Client: The target is Cystatin-B, with this sequence: MVKNKAEELAGKNFDEFTAVEFRSQVVAGMNYLIKVRVGGEEYVHLLVFQPLPYEGKPPVLIRIQTSKHRDDDLVPF

The starting nanobody is: QVQLVETGGGLVQAGGSLRLSCAASGRTFSNYNMAWFRQAPGTEREFVALIFPGGFPFYADSVKGRFVISRDNDKNMAYLQMNSLKSEDTAIYYCGAKSANGRGVVDSDSDYEYWGQGTQVTVSS

Here is the predicted structure of the unmutated complex.
């Protein structure tokens, strides 16, 4: 689900898709910034928006940053 | 405080399935990421799967496609459906909880705030 959308936005398939770190950000719902390992030393950062629970809407992958490294900071984008 | 209790472990033949449950009691379950870790004798505790409050999951590569993590926020339950089990999946499985607010390290067991007692899963050949 999230992996497929991330691959679509990145324009390539990932051999691995393992979340390693996250941060949260309060909006009208919640933003999650998630660092995901997608290959040996290759990472991506995801911005996922989770609407408020009572809205009954699924989370949405908003943006992706590709070609990240393990020690790149998770910062809002 | 949050208390976690795992159930559903047992002995199963390779290729079989088991469903683990994690019952949470105490404070607000819906504010927590829920995770499963496992530990075989002589090894470190290993990340298996994580699910955010909104129900979106992440998996370790070793279980992707075979295990499905889910949650029911109304019942304060997290689940791990384990399919196509292999002998390598034999371990004690632990349910963990980490606040989804703020920052977290997904695959570090020391980052999780609450743990259950564990449930044994044994996969026979």
């Amino acid at each position: 689900m999230v992996k497929n959308k991330a691959e679509e936005l990145a324009g390539k398939n990932f051999d691995e898709f393992t979340a390693v770190e996250f941060r949260s950000q309060v909006v009208a719902g919640m933003n999650y910034l998630i660092k995901v390992r997608v290959g040996g030393e290759e990472y991506v950062h995801l911005l996922v928006f989770q609407p408020l629970p009572y809205e009954g809407k699924p989370p949405v992958l908003i943006r992706i940053q590709t070609s990240k490294h393990r020690d790149d900071d998770l910062v809002p984008f | 405080q949050v208390q976690l209790v795992e159930t559903g472990g047992g002995l199963v033949q390779a290729g079989g399935s088991l469903r683990l449950s994690c019952a949470a009691s105490g404070r607000t379950f819906s504010n927590y990421n829920m995770a499963w870790f496992r530990q075989a004798p002589g090894t470190e505790r290993e990340f298996v799967a994580l699910i955010f409050p909104g129900g979106f999951p992440f998996y370790a590569d070793s279980v992707k496609g075979r295990f499905v993590i889910s949650r029911d926020n109304d019942k304060n339950m997290a689940y791990l459906q384990m399919n196509s089990l292999k002998s390598e999946d034999t371990a004690i499985y632990y349910c963990g909880a980490k606040s989804a607010n703020g920052r977290g390290v997904v695959d570090s067991d020391s980052d999780y705030e609450y743990w259950g007692q564990g449930t044994q899963v044994t996969v026979s050949s």

Consultant: Every structure and binding outcome here comes from prediction, not measurement.

Client: Numbering sequentially along each chain, what does F56H in the binder's CDR2 do?

Consultant: It is predicted to be deleterious. Histidine is a smaller, more polar ring than phenylalanine, but neither version is placed reliably on the target, so contacts cannot explain the result. The starting design remains the baseline.

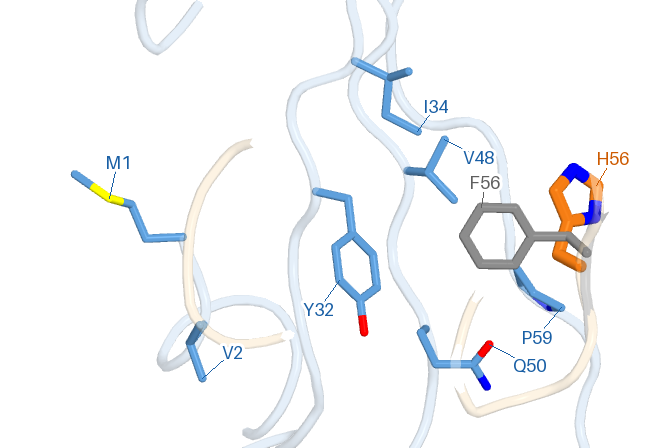
F56H, with the old side chain gray, the new one orange and target residues, including Tyr32, Ile34 and Val48, blue. Here and below, any dashes link polar atoms that lie close in one sampled model; only those that persist from model to model count as bonds in the text.

Client: What about G104P, in CDR3?

Consultant: Computed binding goes down. Proline restricts the backbone and removes its amide hydrogen, but without a trustworthy pose before or after, the cause stays open.

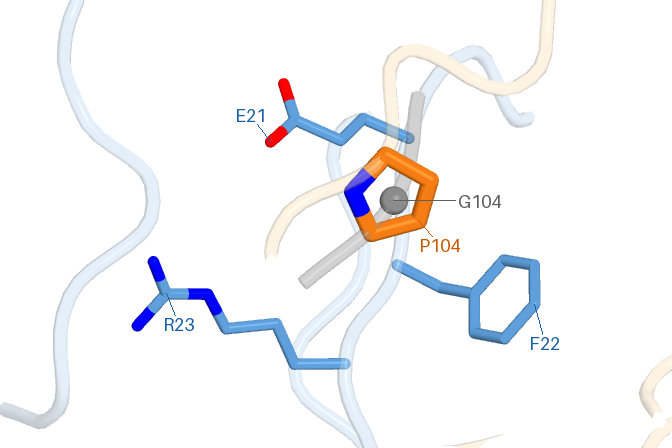
G104P near target Glu21, Phe22 and Arg23, with the old binder laid onto the new pose.

Client: How does F56N fare?

Consultant: It comes out behind in the prediction, again with no dependable pose. Both polar replacements for binder Phe56 lose ground, which may reflect a preference for a hydrophobic ring there.

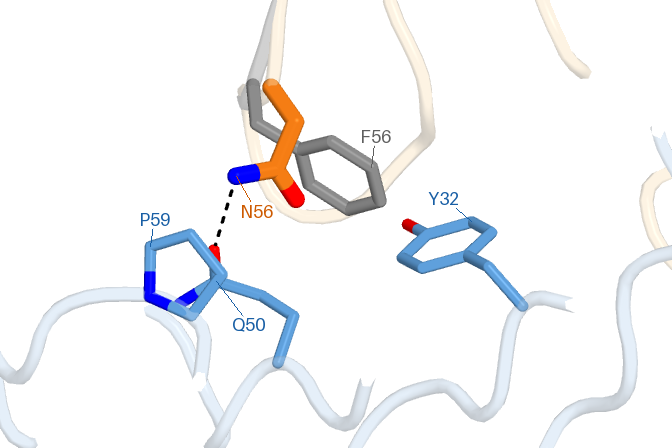
F56N near target Tyr32, Gln50 and Pro59, with the old binder laid onto the new pose.

Client: And K98L, in CDR3?

Consultant: This is predicted to be beneficial, and it becomes the baseline. The nanobody now takes up a credible pose, with its Leu98 against target Phe22. An uncharged, branched side chain plausibly suits that aromatic surface better than lysine, whose charge is costly to bury.

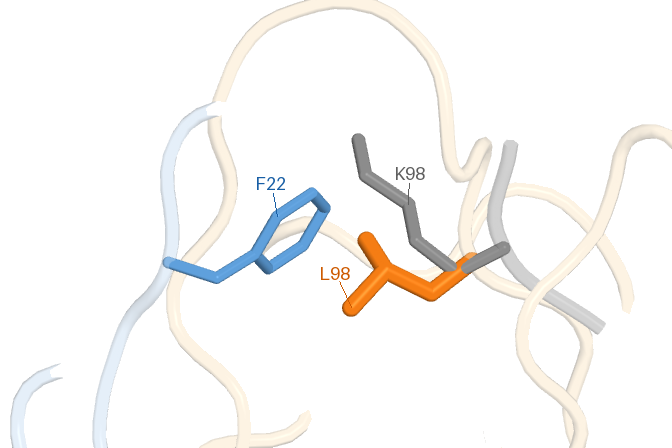
K98L beside target Phe22.

Client: With Leu98 in place, what does A100P do?

Consultant: Computed binding goes down sharply. The backbone of binder Ala100 hydrogen-bonds to Ser24 on a target strand, and with proline the pose becomes uncertain. Proline's rigid ring may be incompatible with the backbone arrangement that bond needs.

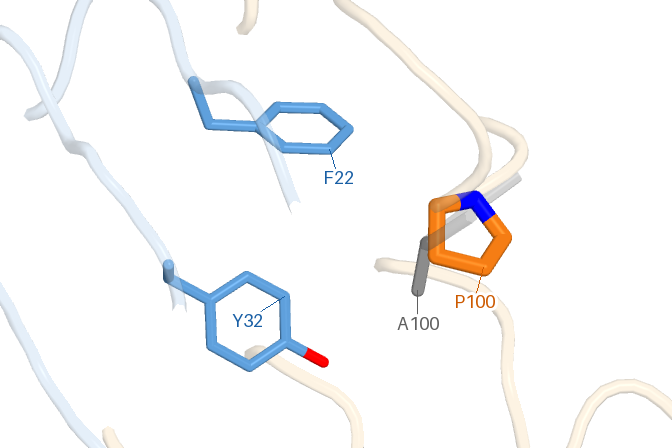
A100P with target Phe22 and Tyr32.

Client: What happens with G104Y?

Consultant: It is predicted to be very harmful. In the baseline, binder Gly104 makes a main-chain hydrogen bond with the main chain of target Phe22. The tyrosine variant has no reliable placement, perhaps because backbones lying so close leave no room for a ring.

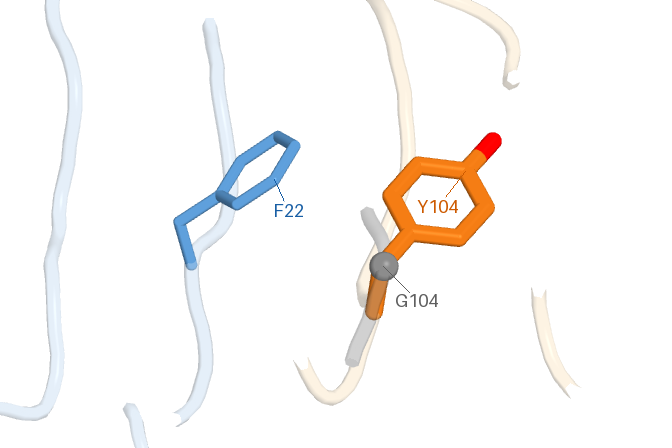
G104Y beside target Phe22.

Client: And G102A, in the same loop?

Consultant: It comes out behind in the prediction. Binder Gly102 uses its backbone to hydrogen-bond with both the backbone and the side chain of target Ser24. Alanine leaves the pose in doubt, suggesting that even a methyl group can disturb this stretch of CDR3.

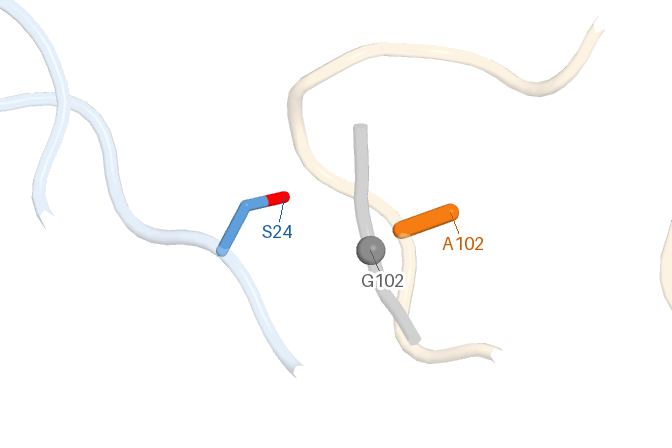
G102A beside target Ser24.

Client: What does the G104V trial show?

Consultant: The replacement is predicted to be strongly deleterious. The backbone pairing with target Phe22 gives way to an unsettled pose. With proline, tyrosine and valine all behind, I infer that binder position 104 needs glycine's small size or backbone freedom.

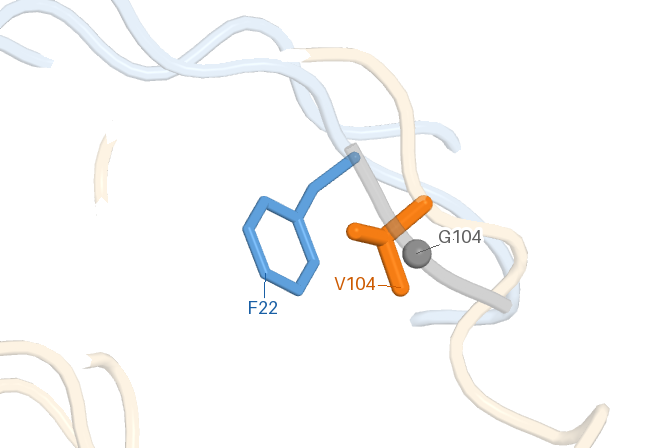
G104V beside target Phe22.

Client: Back in CDR2, what about F58R?

Consultant: It comes out far behind in the prediction. Binder Phe58 rests against target Phe17, Ala19 and Ile34, whereas the arginine variant finds no convincing position. That nonpolar patch probably offers little to compensate for burying a charge.

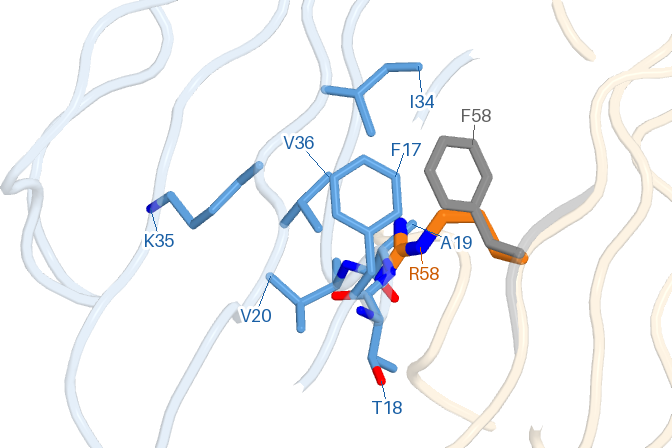
F58R laid onto the earlier design's pose, with target residues including Phe17, Ala19 and Ile34.

Client: How does N101G, in CDR3, compare?

Consultant: Computed binding goes up, so Gly101 joins Leu98 in the baseline. Binder Asn101 only grazes target Ser24 and Met30, and glycine keeps just a light touch on Ser24. Meanwhile, binder Val106 trades packing against target Glu21 for Phe22. Glycine may let the loop settle into a better hydrophobic fit, though its own contacts explain little.

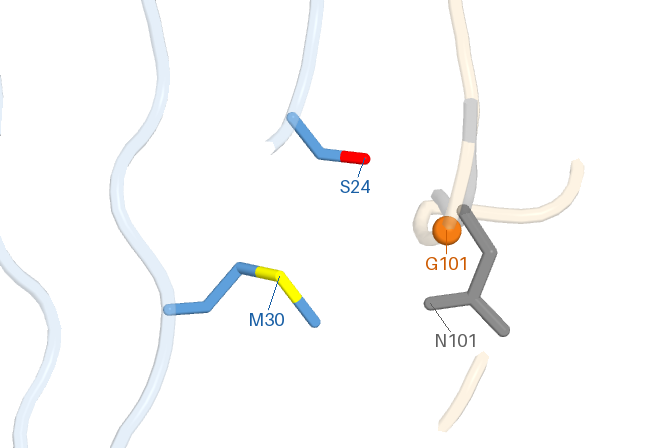
N101G with target Ser24 and Met30.

Client: What does P57S do in CDR2?

Consultant: It is predicted to be neutral. Binder Pro57 lies against target Met1, which serine scarcely reaches, so that contact seems to matter little. The baseline keeps proline.

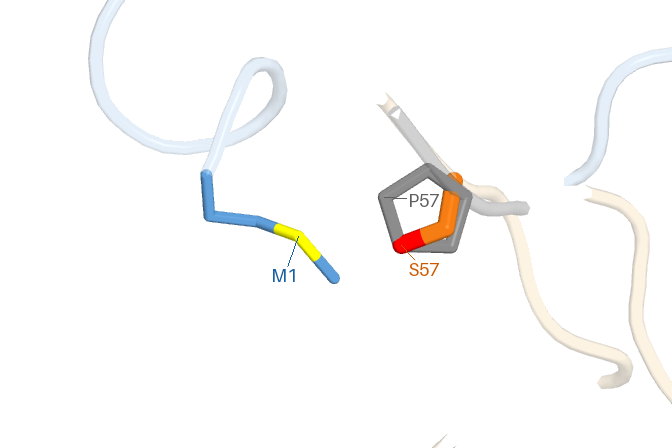
P57S beside target Met1.

Client: And D107E, in CDR3?

Consultant: Computed binding goes down steeply. Binder Asp107 sits against target Val20 and forms a salt bridge with target Arg37, but glutamate yields no dependable pose. The charge is unchanged, so the extra methylene presumably spoils the geometry.

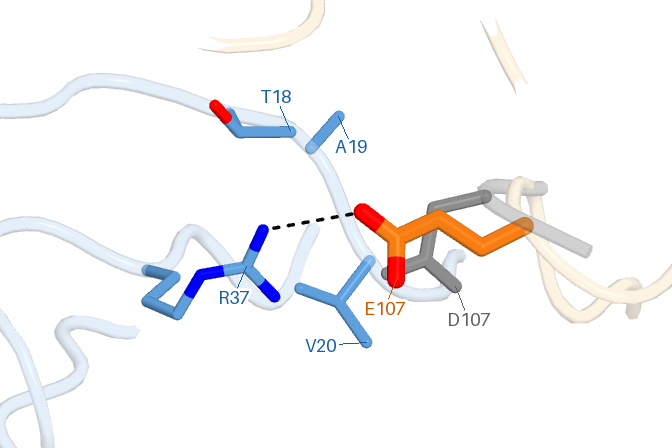
D107E with target residues including Val20 and Arg37.

Client: How about F56W?

Consultant: It is predicted to be highly deleterious. Binder Phe56 nestles among target Tyr32, Ile34, Val48 and Pro59, and with tryptophan the placement becomes unreliable. Taken with histidine and asparagine, this suggests a site that wants a nonpolar group of about phenylalanine's size.

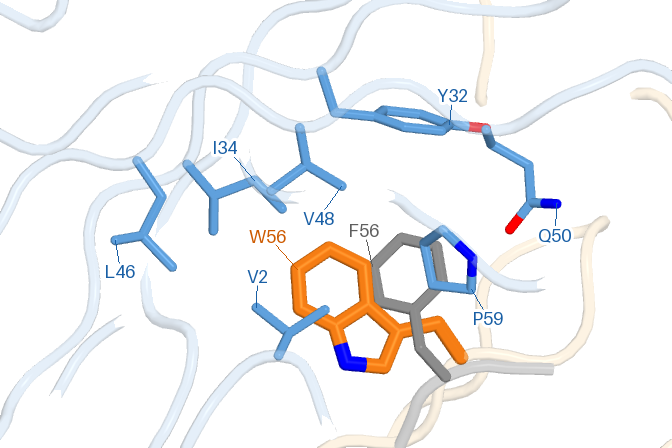
F56W with target residues including Tyr32, Ile34, Val48 and Pro59.

Client: What comes of G54N, nearby in CDR2?

Consultant: It falls far behind in the prediction. Binder Gly54 merely brushes target Gln50 and Pro59, yet asparagine leaves no trustworthy pose. Such faint contacts do not explain the loss; the loop may need glycine to turn.

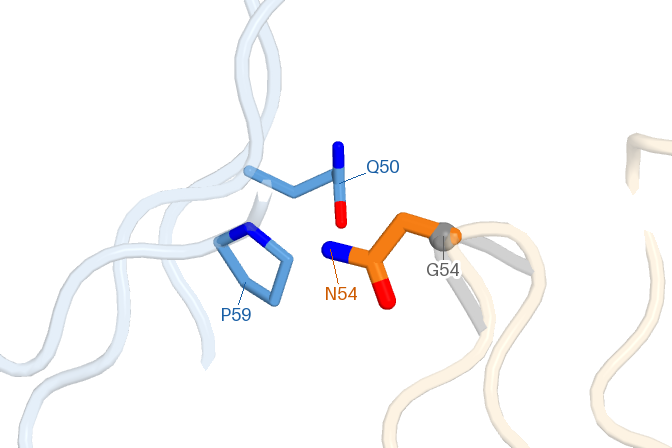
G54N laid onto the earlier design's pose, with target Gln50 and Pro59.

Client: And L98F?

Consultant: This is predicted to be very harmful. Binder Leu98 packs against target Phe22, while the phenylalanine variant cannot be placed with confidence. Since leucine does better than both lysine and phenylalanine, shape appears to matter along with hydrophobicity.

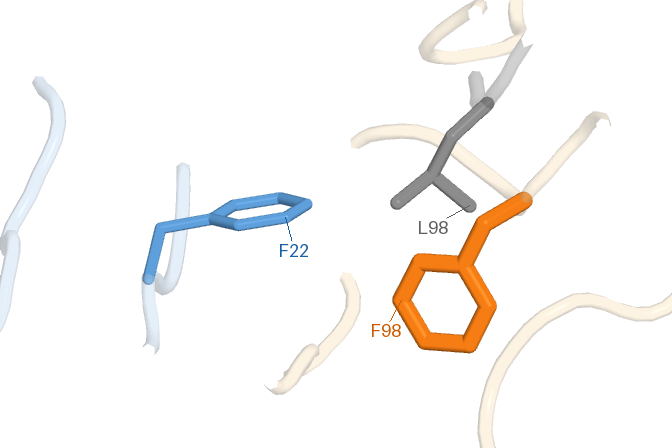
L98F beside target Phe22.

Client: In CDR1, what does N33I do?

Consultant: It comes out far ahead in the prediction, and Ile33 is carried into the baseline. Binder Asn33 hardly reaches target Phe22, whereas isoleucine packs against it. Exchanging a polar amide for a branched hydrocarbon likely extends the nonpolar surface that binder Leu98 and Val106 already offer that residue.

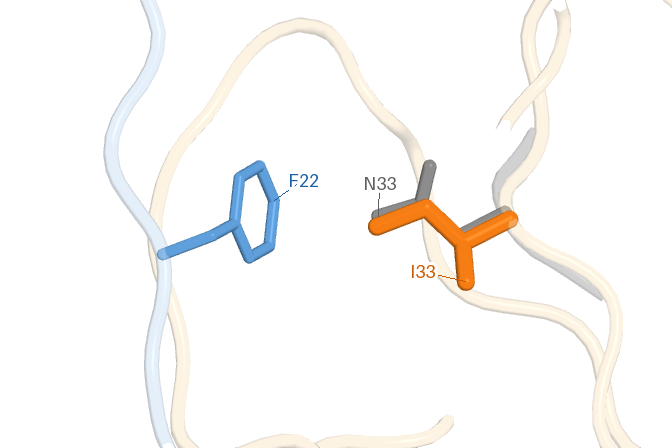
N33I beside target Phe22.

Client: On that baseline, how does G102D fare?

Consultant: Computed binding goes down. Aspartate keeps the same hydrogen bonds to target Ser24 that glycine makes, so the contacts do not account for it. As with alanine, carrying a side chain here may strain the loop.

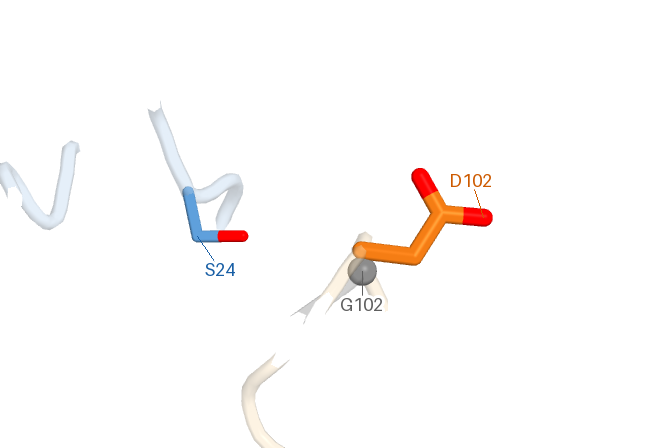
G102D beside target Ser24.

Client: And G102P?

Consultant: It is predicted to be strongly deleterious. The backbone pairing with target Ser24 survives, but the bond to its side chain disappears. Binder Arg103 also loses its salt bridge with target Glu21, and binder Lys64 comes near the similarly charged target Lys3. Proline's rigidity and missing amide hydrogen may therefore disturb the fit well beyond its own position.

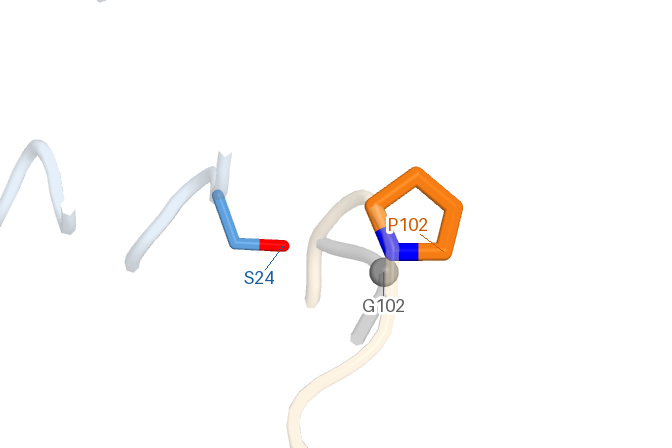
G102P beside target Ser24.

Client: Which design is best overall?

Consultant: The one carrying N33I+K98L+N101G. It comes out far ahead of the start in the prediction, although confidence in its modelled interface is only moderate.

Its sequence is: QVQLVETGGGLVQAGGSLRLSCAASGRTFSNYIMAWFRQAPGTEREFVALIFPGGFPFYADSVKGRFVISRDNDKNMAYLQMNSLKSEDTAIYYCGALSAGGRGVVDSDSDYEYWGQGTQVTVSS

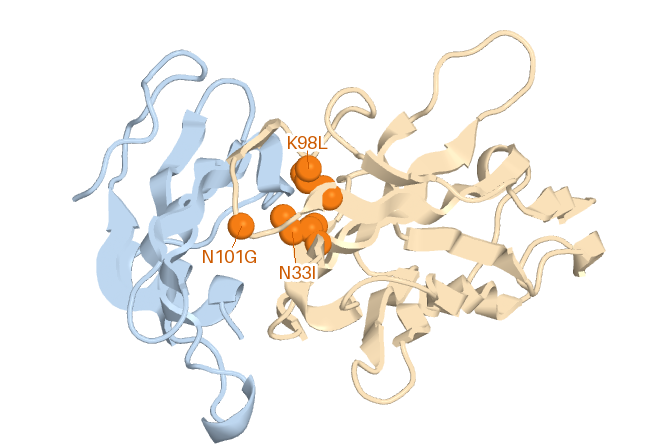
The whole final complex, with the target pale blue, the binder pale orange and the side chains that differ from the start as orange spheres.

Client: So what does this target want from a binder?

Consultant: The predictions favor well-fitted nonpolar side chains against the target's strands. Around target Phe22, that means binder Ile33 and Leu98, alongside Phe52 and Val106, which no trial varies. In CDR2, they favor Phe56 against target Tyr32, Ile34, Val48 and Pro59, and Phe58 against target Phe17, Ala19, Ile34, Val36 and Leu46.

They also favor a glycine-rich CDR3 that pairs backbone to backbone with a target strand: binder Gly102 with Ser24, Gly104 with Phe22, and Val106 with Val20. Binder Ala100 and Gly101 add backbone hydrogen bonds to target Ser24. Salt bridges join binder Asp107 to target Arg37 and binder Arg103 to target Glu21, though Arg103 is never replaced to test its role.

Binder position 57 tolerates serine. Elsewhere, the predictions argue against polar or charged residues at the hydrophobic contacts, larger side chains at 56, 98 or 107, proline at 100, and giving up glycine at 54, 102 or 104.